# Editing a minibinder against RNA polymerase subunit sigma

Target, RNA polymerase subunit sigma from Gammaproteobacteria (possibly a single domain): MHNTGELTAAGTDKLYAALYEQLRQEARKQRRRVGGGVDTTALVNESYLKLMRSDLWQSRQHFLRTAAAAMRQVLVDEARARLAEKRGSGDVPMSLDKTGMADIVPGAHDDPNLTLGIDAALNRLAQHSARLARVVECRYFAGYSEQETAEILEVNERTVRRDWTKARAFLFAELEGA

Starting binder, 76 residues: MSEKERRKRLKERVRDVLYGMRFDWIEEKVKEFIEKVKSGEANSLEDVKEFIEKMKFSIKFKNNEIDEILERIFGN

In silico complex, binder last:
């Protein structure tokens, strides 16, 4: 007779399935419950919350960084679809009708030609500097603030401001060279 | 289709991608906990209970982060 044997290696596949399904259902339940507050009837303890915040902080940074890359892909796909509907072609040449570094604005995705141009230039920027490319993903595609970007990339805000300026200059030069 | 309708559809597509990332994250954390069970680092039902409660709180935070991202891109 075992009192704690359920945690042996022999039971780990069942434990995995039970944990994953329970947490998956919790995530679905929380989507349906608009309002978003922590359930105040759940266990609330300041020591427990401090420990959870430490773990969430590292997990939050990773999530938000990866989310910026994912949003880039979705926004690029949408820009392609918009141009294909307007022109009847799958590819649109990168032409600059009007461009300035000020036209590259964090979180502004109204111009599908600009969005596609930035994406193409960003692939080249990443070969030069992965950090500059990550700044563009955070600032332009995800619309994160300088402070949020600094926290996510673990640099100070002054570095983010300088990198953002450098990245926009690089992107502007690449878009004009088309 | 109006620009408002197109923007709403785009918001839903971004939400679907971010929700997929949330499930991948859950899977990663469960795999990490299972390794603790295999090593003996986690060896009691209290350890499982603590993991579950930690994860429930973390899932709430992840959902809030998704909502923040969607509002930043698409909201007022």
């Amino acid at each position: 007779m075992h009192n704690t044997g359920e945690l042996t290696a022999a039971g780990t596949d069942k434990l995995y399935a039970a944990l994953y399904e329970q947490l998956r259902q919790e995530a679905r339940k929380q989507r349906r419950r608009v309002g978003g507050g922590v359930d105040t009837t759940a266990l609330v303890n300041e020591s427990y919350l401090k420990l959870m915040r430490s773990d969430l902080w590292q997990s939050r940074q990773h999530f938000l960084r990866t989310a910026a890359a994912a949003m880039r892909q979705v926004l690029v796909d949408e820009a392609r679809a918009r141009l294909a509907e307007k022109r009847g072609s799958g590819d649109v040449p990168m032409s600059l009708d009007k461009t300035g570094m000020a036209d590259i604005v964090p979180g502004a995705h109204d111009d599908p030609n600009l969005t596609l141009g930035i994406d193409a230039a960003l692939n080249r920027l990443a070969q030069h500097s992965a950090r500059l490319a990550r700044v563009v993903e955070c600032r332009y595609f995800a619309g994160y603030s300088e402070q949020e970007t600094a926290e996510i990339l673990e640099v100070n805000e002054r570095t983010v401001r300088r990198d953002w300026t450098k990245a926009r200059a690089f992107l502007f030069a690449e878009l004009e060279g088309a | 289709m109006s620009e408002k309708e197109r923007r709403k559809r785009l918001k839903e597509r971004v939400r679907d991608v971010l929700y997929g990332m949330r499930f991948d994250w859950i899977e990663e954390k469960v795999k990490e906990f299972i390794e603790k069970v295999k090593s003996g680092e986690a060896n009691s039902l209290e350890d499982v209970k603590e993991f579950i409660e930690k994860m429930k709180f973390s899932i709430k935070f992840k959902n809030n982060e998704i909502d923040e991202i969607l509002e930043r891109i698409f909201g007022n």

The binder's two helices lay against a mostly helical site. The target offered nonpolar surface around Y16, L19 and L23 and around F63, A67 and M71, bordered by charged residues such as R31, R60, E78 and E148. All structures and binding outcomes here were computed, not measured.

Each candidate was built from and compared with the baseline, the best design so far. Edited positions always belong to the binder.

## 1. L18->F and I69->V

L18, in the first helix, touched target A67; I69, in the second, touched target L64, M71 and Y144. The variant's predicted affinity decreased. No reliable pose emerged, but a bulky ring at 18 or a shorter side chain at 69 may have fitted this nonpolar patch poorly.

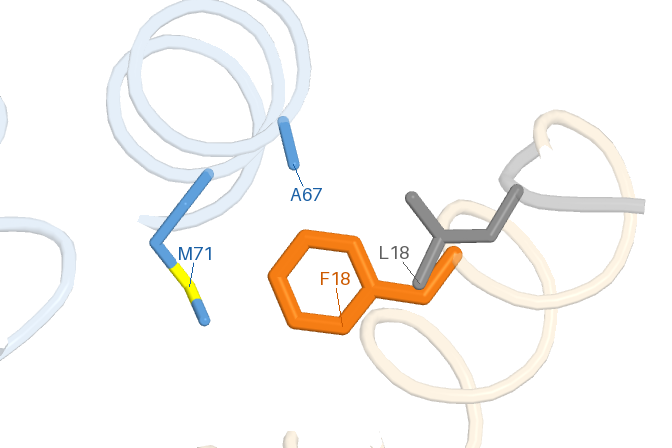
L18->F beside target A67 and M71, with the old side chain gray, the new one orange and target residues blue. Dashes in these pictures mark polar contacts in a single prediction; the discussion ignores those that don't recur across predictions.

## 2. V30->L and S58->Q

V30 rested on target Y16 and L19, while S58 grazed target M52 and L56. Once these edits were made, the modelled interaction was undermined. Both added bulk, but the binder's placement was too uncertain to show whether crowding was responsible.

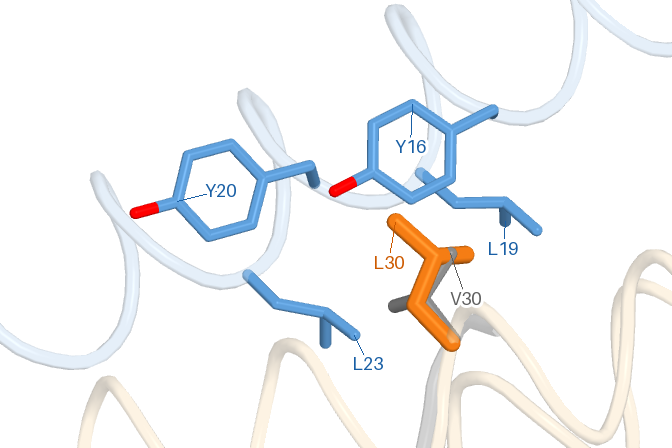
V30->L, overlaid on the baseline pose, with target Y16, L19, Y20 and L23.

## 3. W25->T and I52->R

W25 hydrogen-bonded to target S59, and I52 lay against target L19 and Q22. Think of this pair as a predicted downgrade to binding. The new contacts could not be established; losing the indole or bringing a charge against leucine could each have been costly.

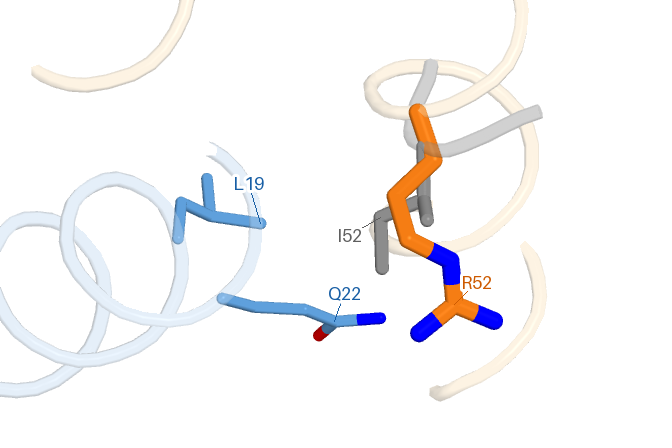
I52->R, overlaid on the baseline pose, with target L19 and Q22.

## 4. V14->A and S58->E

V14 contacted target M71 and V74, while S58 only brushed target M52 and L56. Predicted engagement of the target intensified greatly, and this candidate became the baseline.

A14 still touched target M71, while E58 lay on target L56 and hydrogen-bonded to target S59. Binder F74 also reached target M71. Alanine may have let the helix settle more comfortably, and glutamate offered longer reach, but neither edit was tested alone.

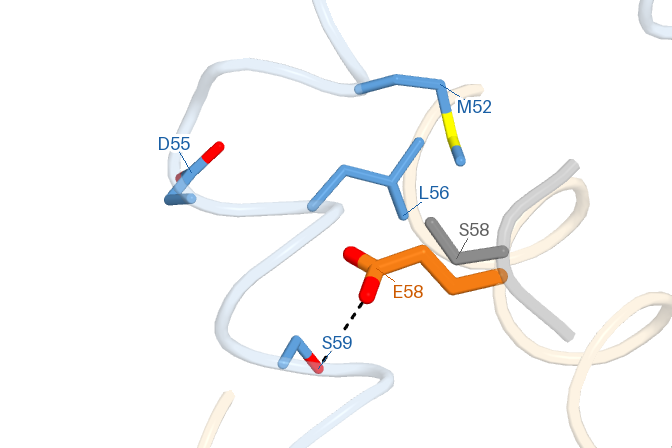
S58->E with target M52, D55, L56 and S59.

## 5. I26->V and A42->L

I26 sat against target Y20 and L23; A42, in the connecting loop, scarcely reached target L7. Against the baseline, these edits were predicted to leave a much poorer binder. No dependable pose resulted. Removing a methyl group may have loosened the packing, or leucine may have disturbed the loop.

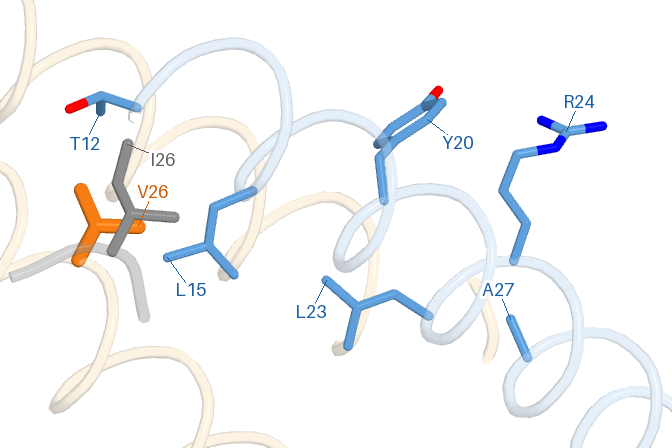
I26->V with target Y20, L23, R24 and A27.

## 6. E71->K and I73->R

Near the binder's C-terminus, E71 had no steady partner on the target, while I73 touched target M71, H109 and A142. In terms of predicted binding, this was a large step backward.

K71 likewise found no steady partner. R73 hydrogen-bonded to target H109 and the backbone of target G107 and F141, but the pose shifted and binder L18, R22 and F23 lost contacts. Those distant losses may have outweighed the new bonds.

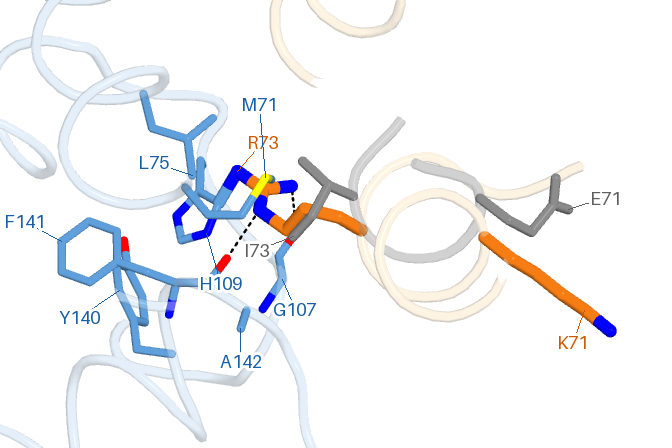
I73->R and E71->K with target M71, L75, G107, H109 and F141.

## 7. L18->I and E71->R

L18 nestled against target A67 and M71, while E71 made no lasting contact. The variant's computed affinity decreased sharply, leaving no trustworthy pose. Isoleucine branches nearer the backbone than leucine and may have fitted badly. Alternatively, reversing the charge at 71, as in candidate 6, may have mattered without direct contact.

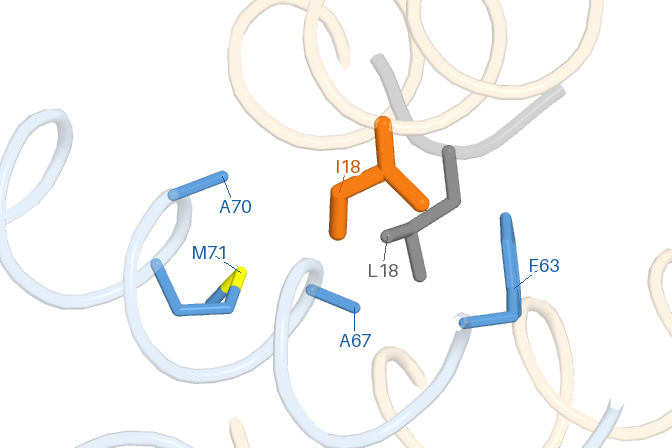
L18->I with target F63, A67, A70 and M71.

## 8. V48->I and M55->K

In the second helix, V48 touched target L7 and M55 touched target L23. Once these edits were made, the predicted interaction was severely undermined. The binder could not be placed reliably. Burying lysine's charge against leucine is a plausible cost, though the extra bulk at 48 could also have contributed.

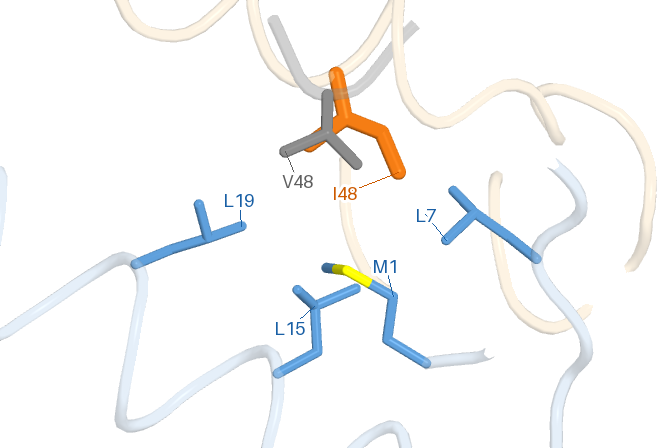
V48->I, overlaid on the baseline pose, with target L7, L15 and L19.

## 9. V30->W and E58->D

V30 met target Y16 and L19; E58 touched target L56 and hydrogen-bonded to target S59. Think of these edits as a major downgrade to expected binding. The pose was unresolved. Together with candidate 2, this suggested limited room at 30, although aspartate's shorter reach offered another explanation.

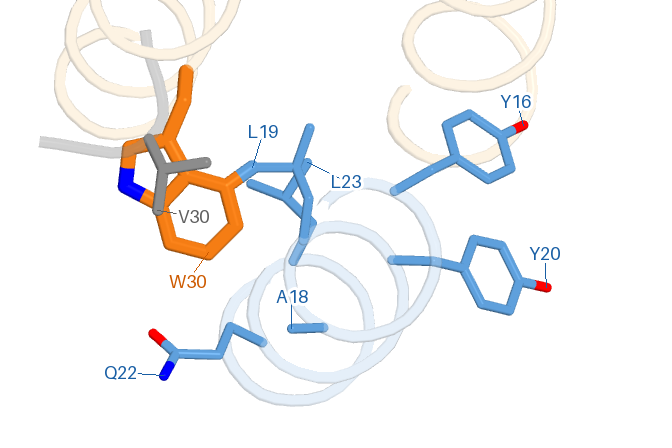
V30->W with target Y16, L19, Y20 and L23.

## 10. R22->L and N63->G

R22 touched target A27 and F63 and hydrogen-bonded to that alanine's backbone, while N63 skimmed target A27. Modelled engagement of the target intensified, and both edits were carried into the new baseline.

L22 stayed against target A27, and G63 lightly touched target Q30. Binder D16 gained a salt bridge to target R31, and binder F23 reached target A27 and R28. Removing a positive charge beside this arginine-rich target helix may have helped, but glycine's share could not be separated.

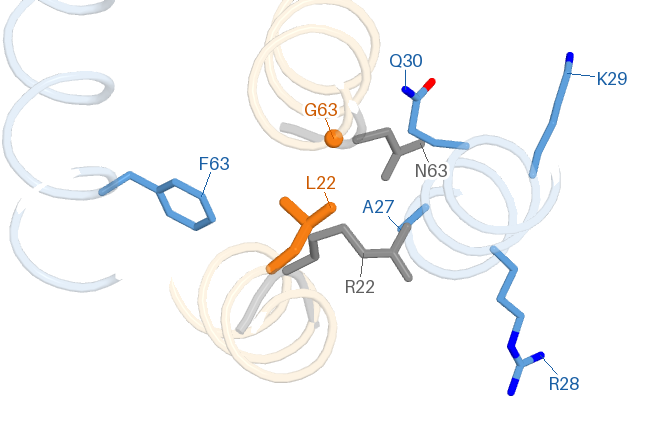
R22->L and N63->G with target A27, R28, Q30 and F63.

## 11. M21->L and E58->I

M21 lay on target F63, T66 and A67, while E58 engaged target L56 and S59. These edits were predicted to leave binding essentially unchanged, so the baseline stayed.

L21 kept the same partners, and I58 touched target L51, L56 and W57. The hydrogen bond from 58 thus appeared dispensable, perhaps offset by nonpolar packing or by binder W25 bonding to target S59.

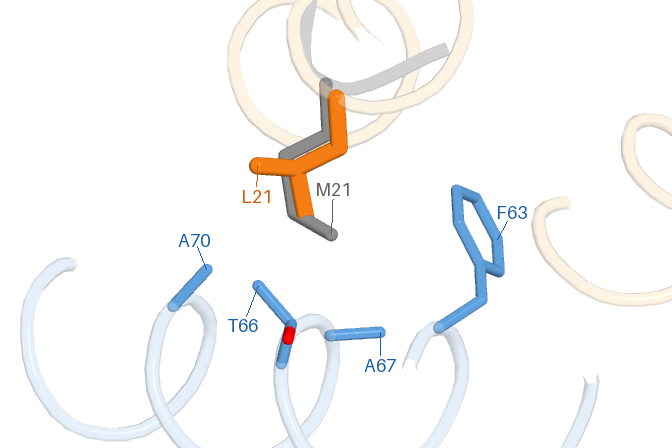
M21->L with target F63, T66, A67 and A70.

## 12. F33->W and F61->Y

F33 contacted target L19, and F61 leaned on target R60. In terms of computed binding, the pair was neither a gain nor a loss, and it was not kept.

W33 still met target L19. Y61 added a hydrogen bond to target R60 and reached target S47 and L51, but binder N43 and V48 lost hold of target L7. These changes may have cancelled out.

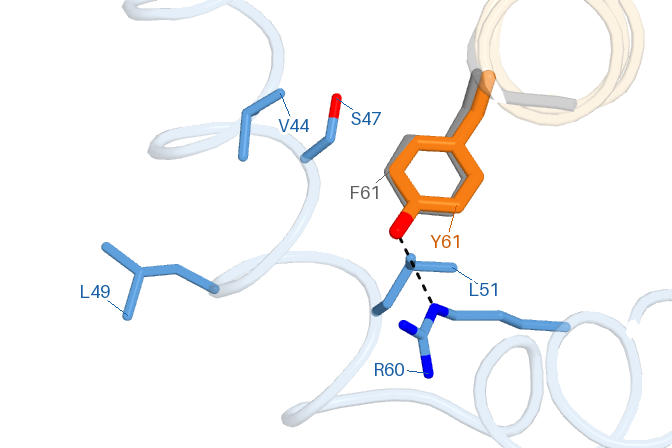
F61->Y with target S47, L51 and R60.

## 13. I34->R and R72->H

I34 rested on target L15 and Y16. R72 formed a salt bridge with target E148 and hydrogen-bonded to the backbone of target G143. The variant's predicted affinity decreased.

R34 paired with target D13 but left target L15, while H72 kept the backbone bond and lost the salt bridge. The new charge pair apparently did not repay those losses.

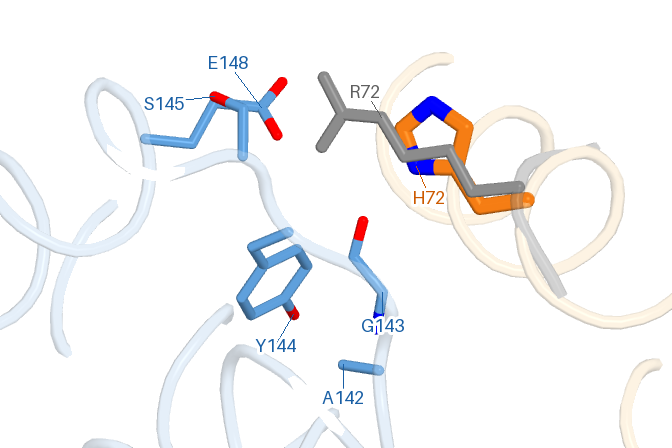
R72->H with target G143, Y144 and E148.

## 14. I69->V and R72->I

I69 touched target M71 and Y144, and R72 engaged target G143 and E148. Once these edits were made, the modelled interaction was greatly undermined.

V69 instead met target F63, L64 and A67. I72 touched target Y144 but could not replace arginine's polar bonds, and binder R13 lost its salt bridge to target E78. Either edit may have unseated the binder, consistent with candidates 1 and 13.

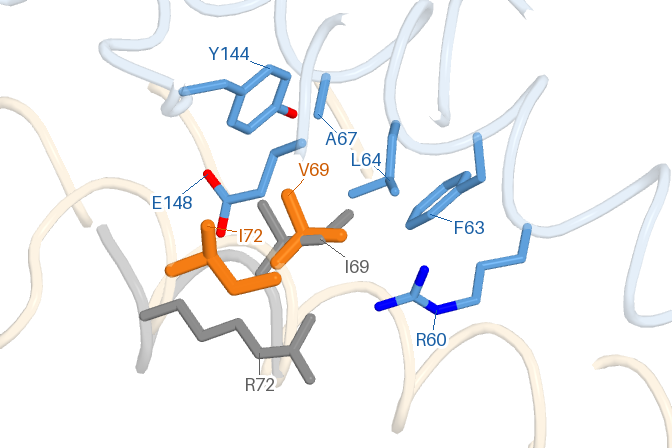
R72->I and I69->V, with the baseline overlaid on the new pose, beside target F63, L64, A67, Y144 and E148.

## 15. R13->H and K31->I

R13 formed a salt bridge with target E78, and K31 lay along target Y16. Think of this pair as roughly neutral for predicted binding; the baseline stood.

H13 traded the salt bridge for contact with target V74, and I31 stayed on target Y16. That bridge seemed replaceable, possibly because binder R6 also paired with target E78.

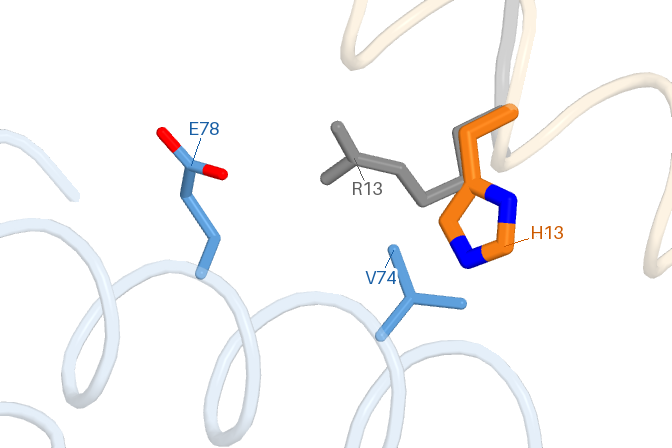
R13->H with target V74 and E78.

## 16. M21->A and I73->R

M21 covered target F63, T66 and A67, while I73 touched target M71, G107, F141 and A142. Predicted engagement persisted about unchanged, and neither edit was kept.

A21 made only faint contact. R73 lay against target M71 and L75, formed a salt bridge with target D110 and hydrogen-bonded to the backbone of target F141, perhaps offsetting the lost packing. This tolerance cast suspicion on E71->K in candidate 6, although the baselines differed.

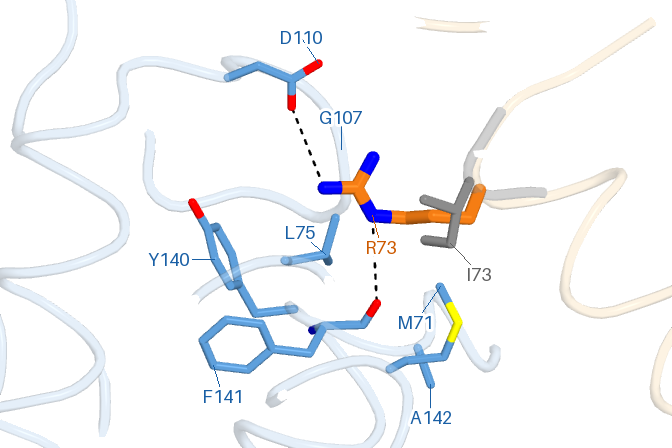
I73->R with target M71, L75, D110 and F141.

## The resulting design and what the target favors

Candidate 10 ranked best overall, carrying V14->A, R22->L, S58->E and N63->G. It had a confidently modelled interface and was predicted to bind far better than the start.

Final sequence: MSEKERRKRLKERARDVLYGMLFDWIEEKVKEFIEKVKSGEANSLEDVKEFIEKMKFEIKFKGNEIDEILERIFGN

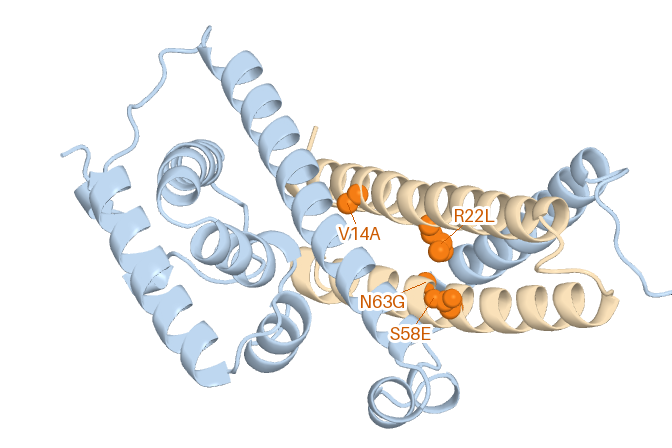
The whole final complex, with the target pale blue, the binder pale orange and side chains that differ from the start as orange spheres.

The predictions favor broad nonpolar contact with polar bonds at its edges. Binder I26, V30, I34, I52 and M55 cover the target helix from L15 to L23, while binder A14, L18 and I69 gather around target M71. Because edits came in pairs, individual preferences remain inferences: small side chains at 14 and 63, leucine at 18 and 22, valine at 30, isoleucine at 26 and 69, and arginine at 72 to reach target E148. Position 58 appears to accept glutamate or isoleucine against target L56, and positions 13, 21, 31, 33 and 61 show some latitude.

The predictions argue against adding bulk at 30, shortening 26 or 69, placing charges at 34, 52 or 55, and making 71 positive. They also give little reward for new hydrogen bonds or salt bridges that come at the expense of packing elsewhere.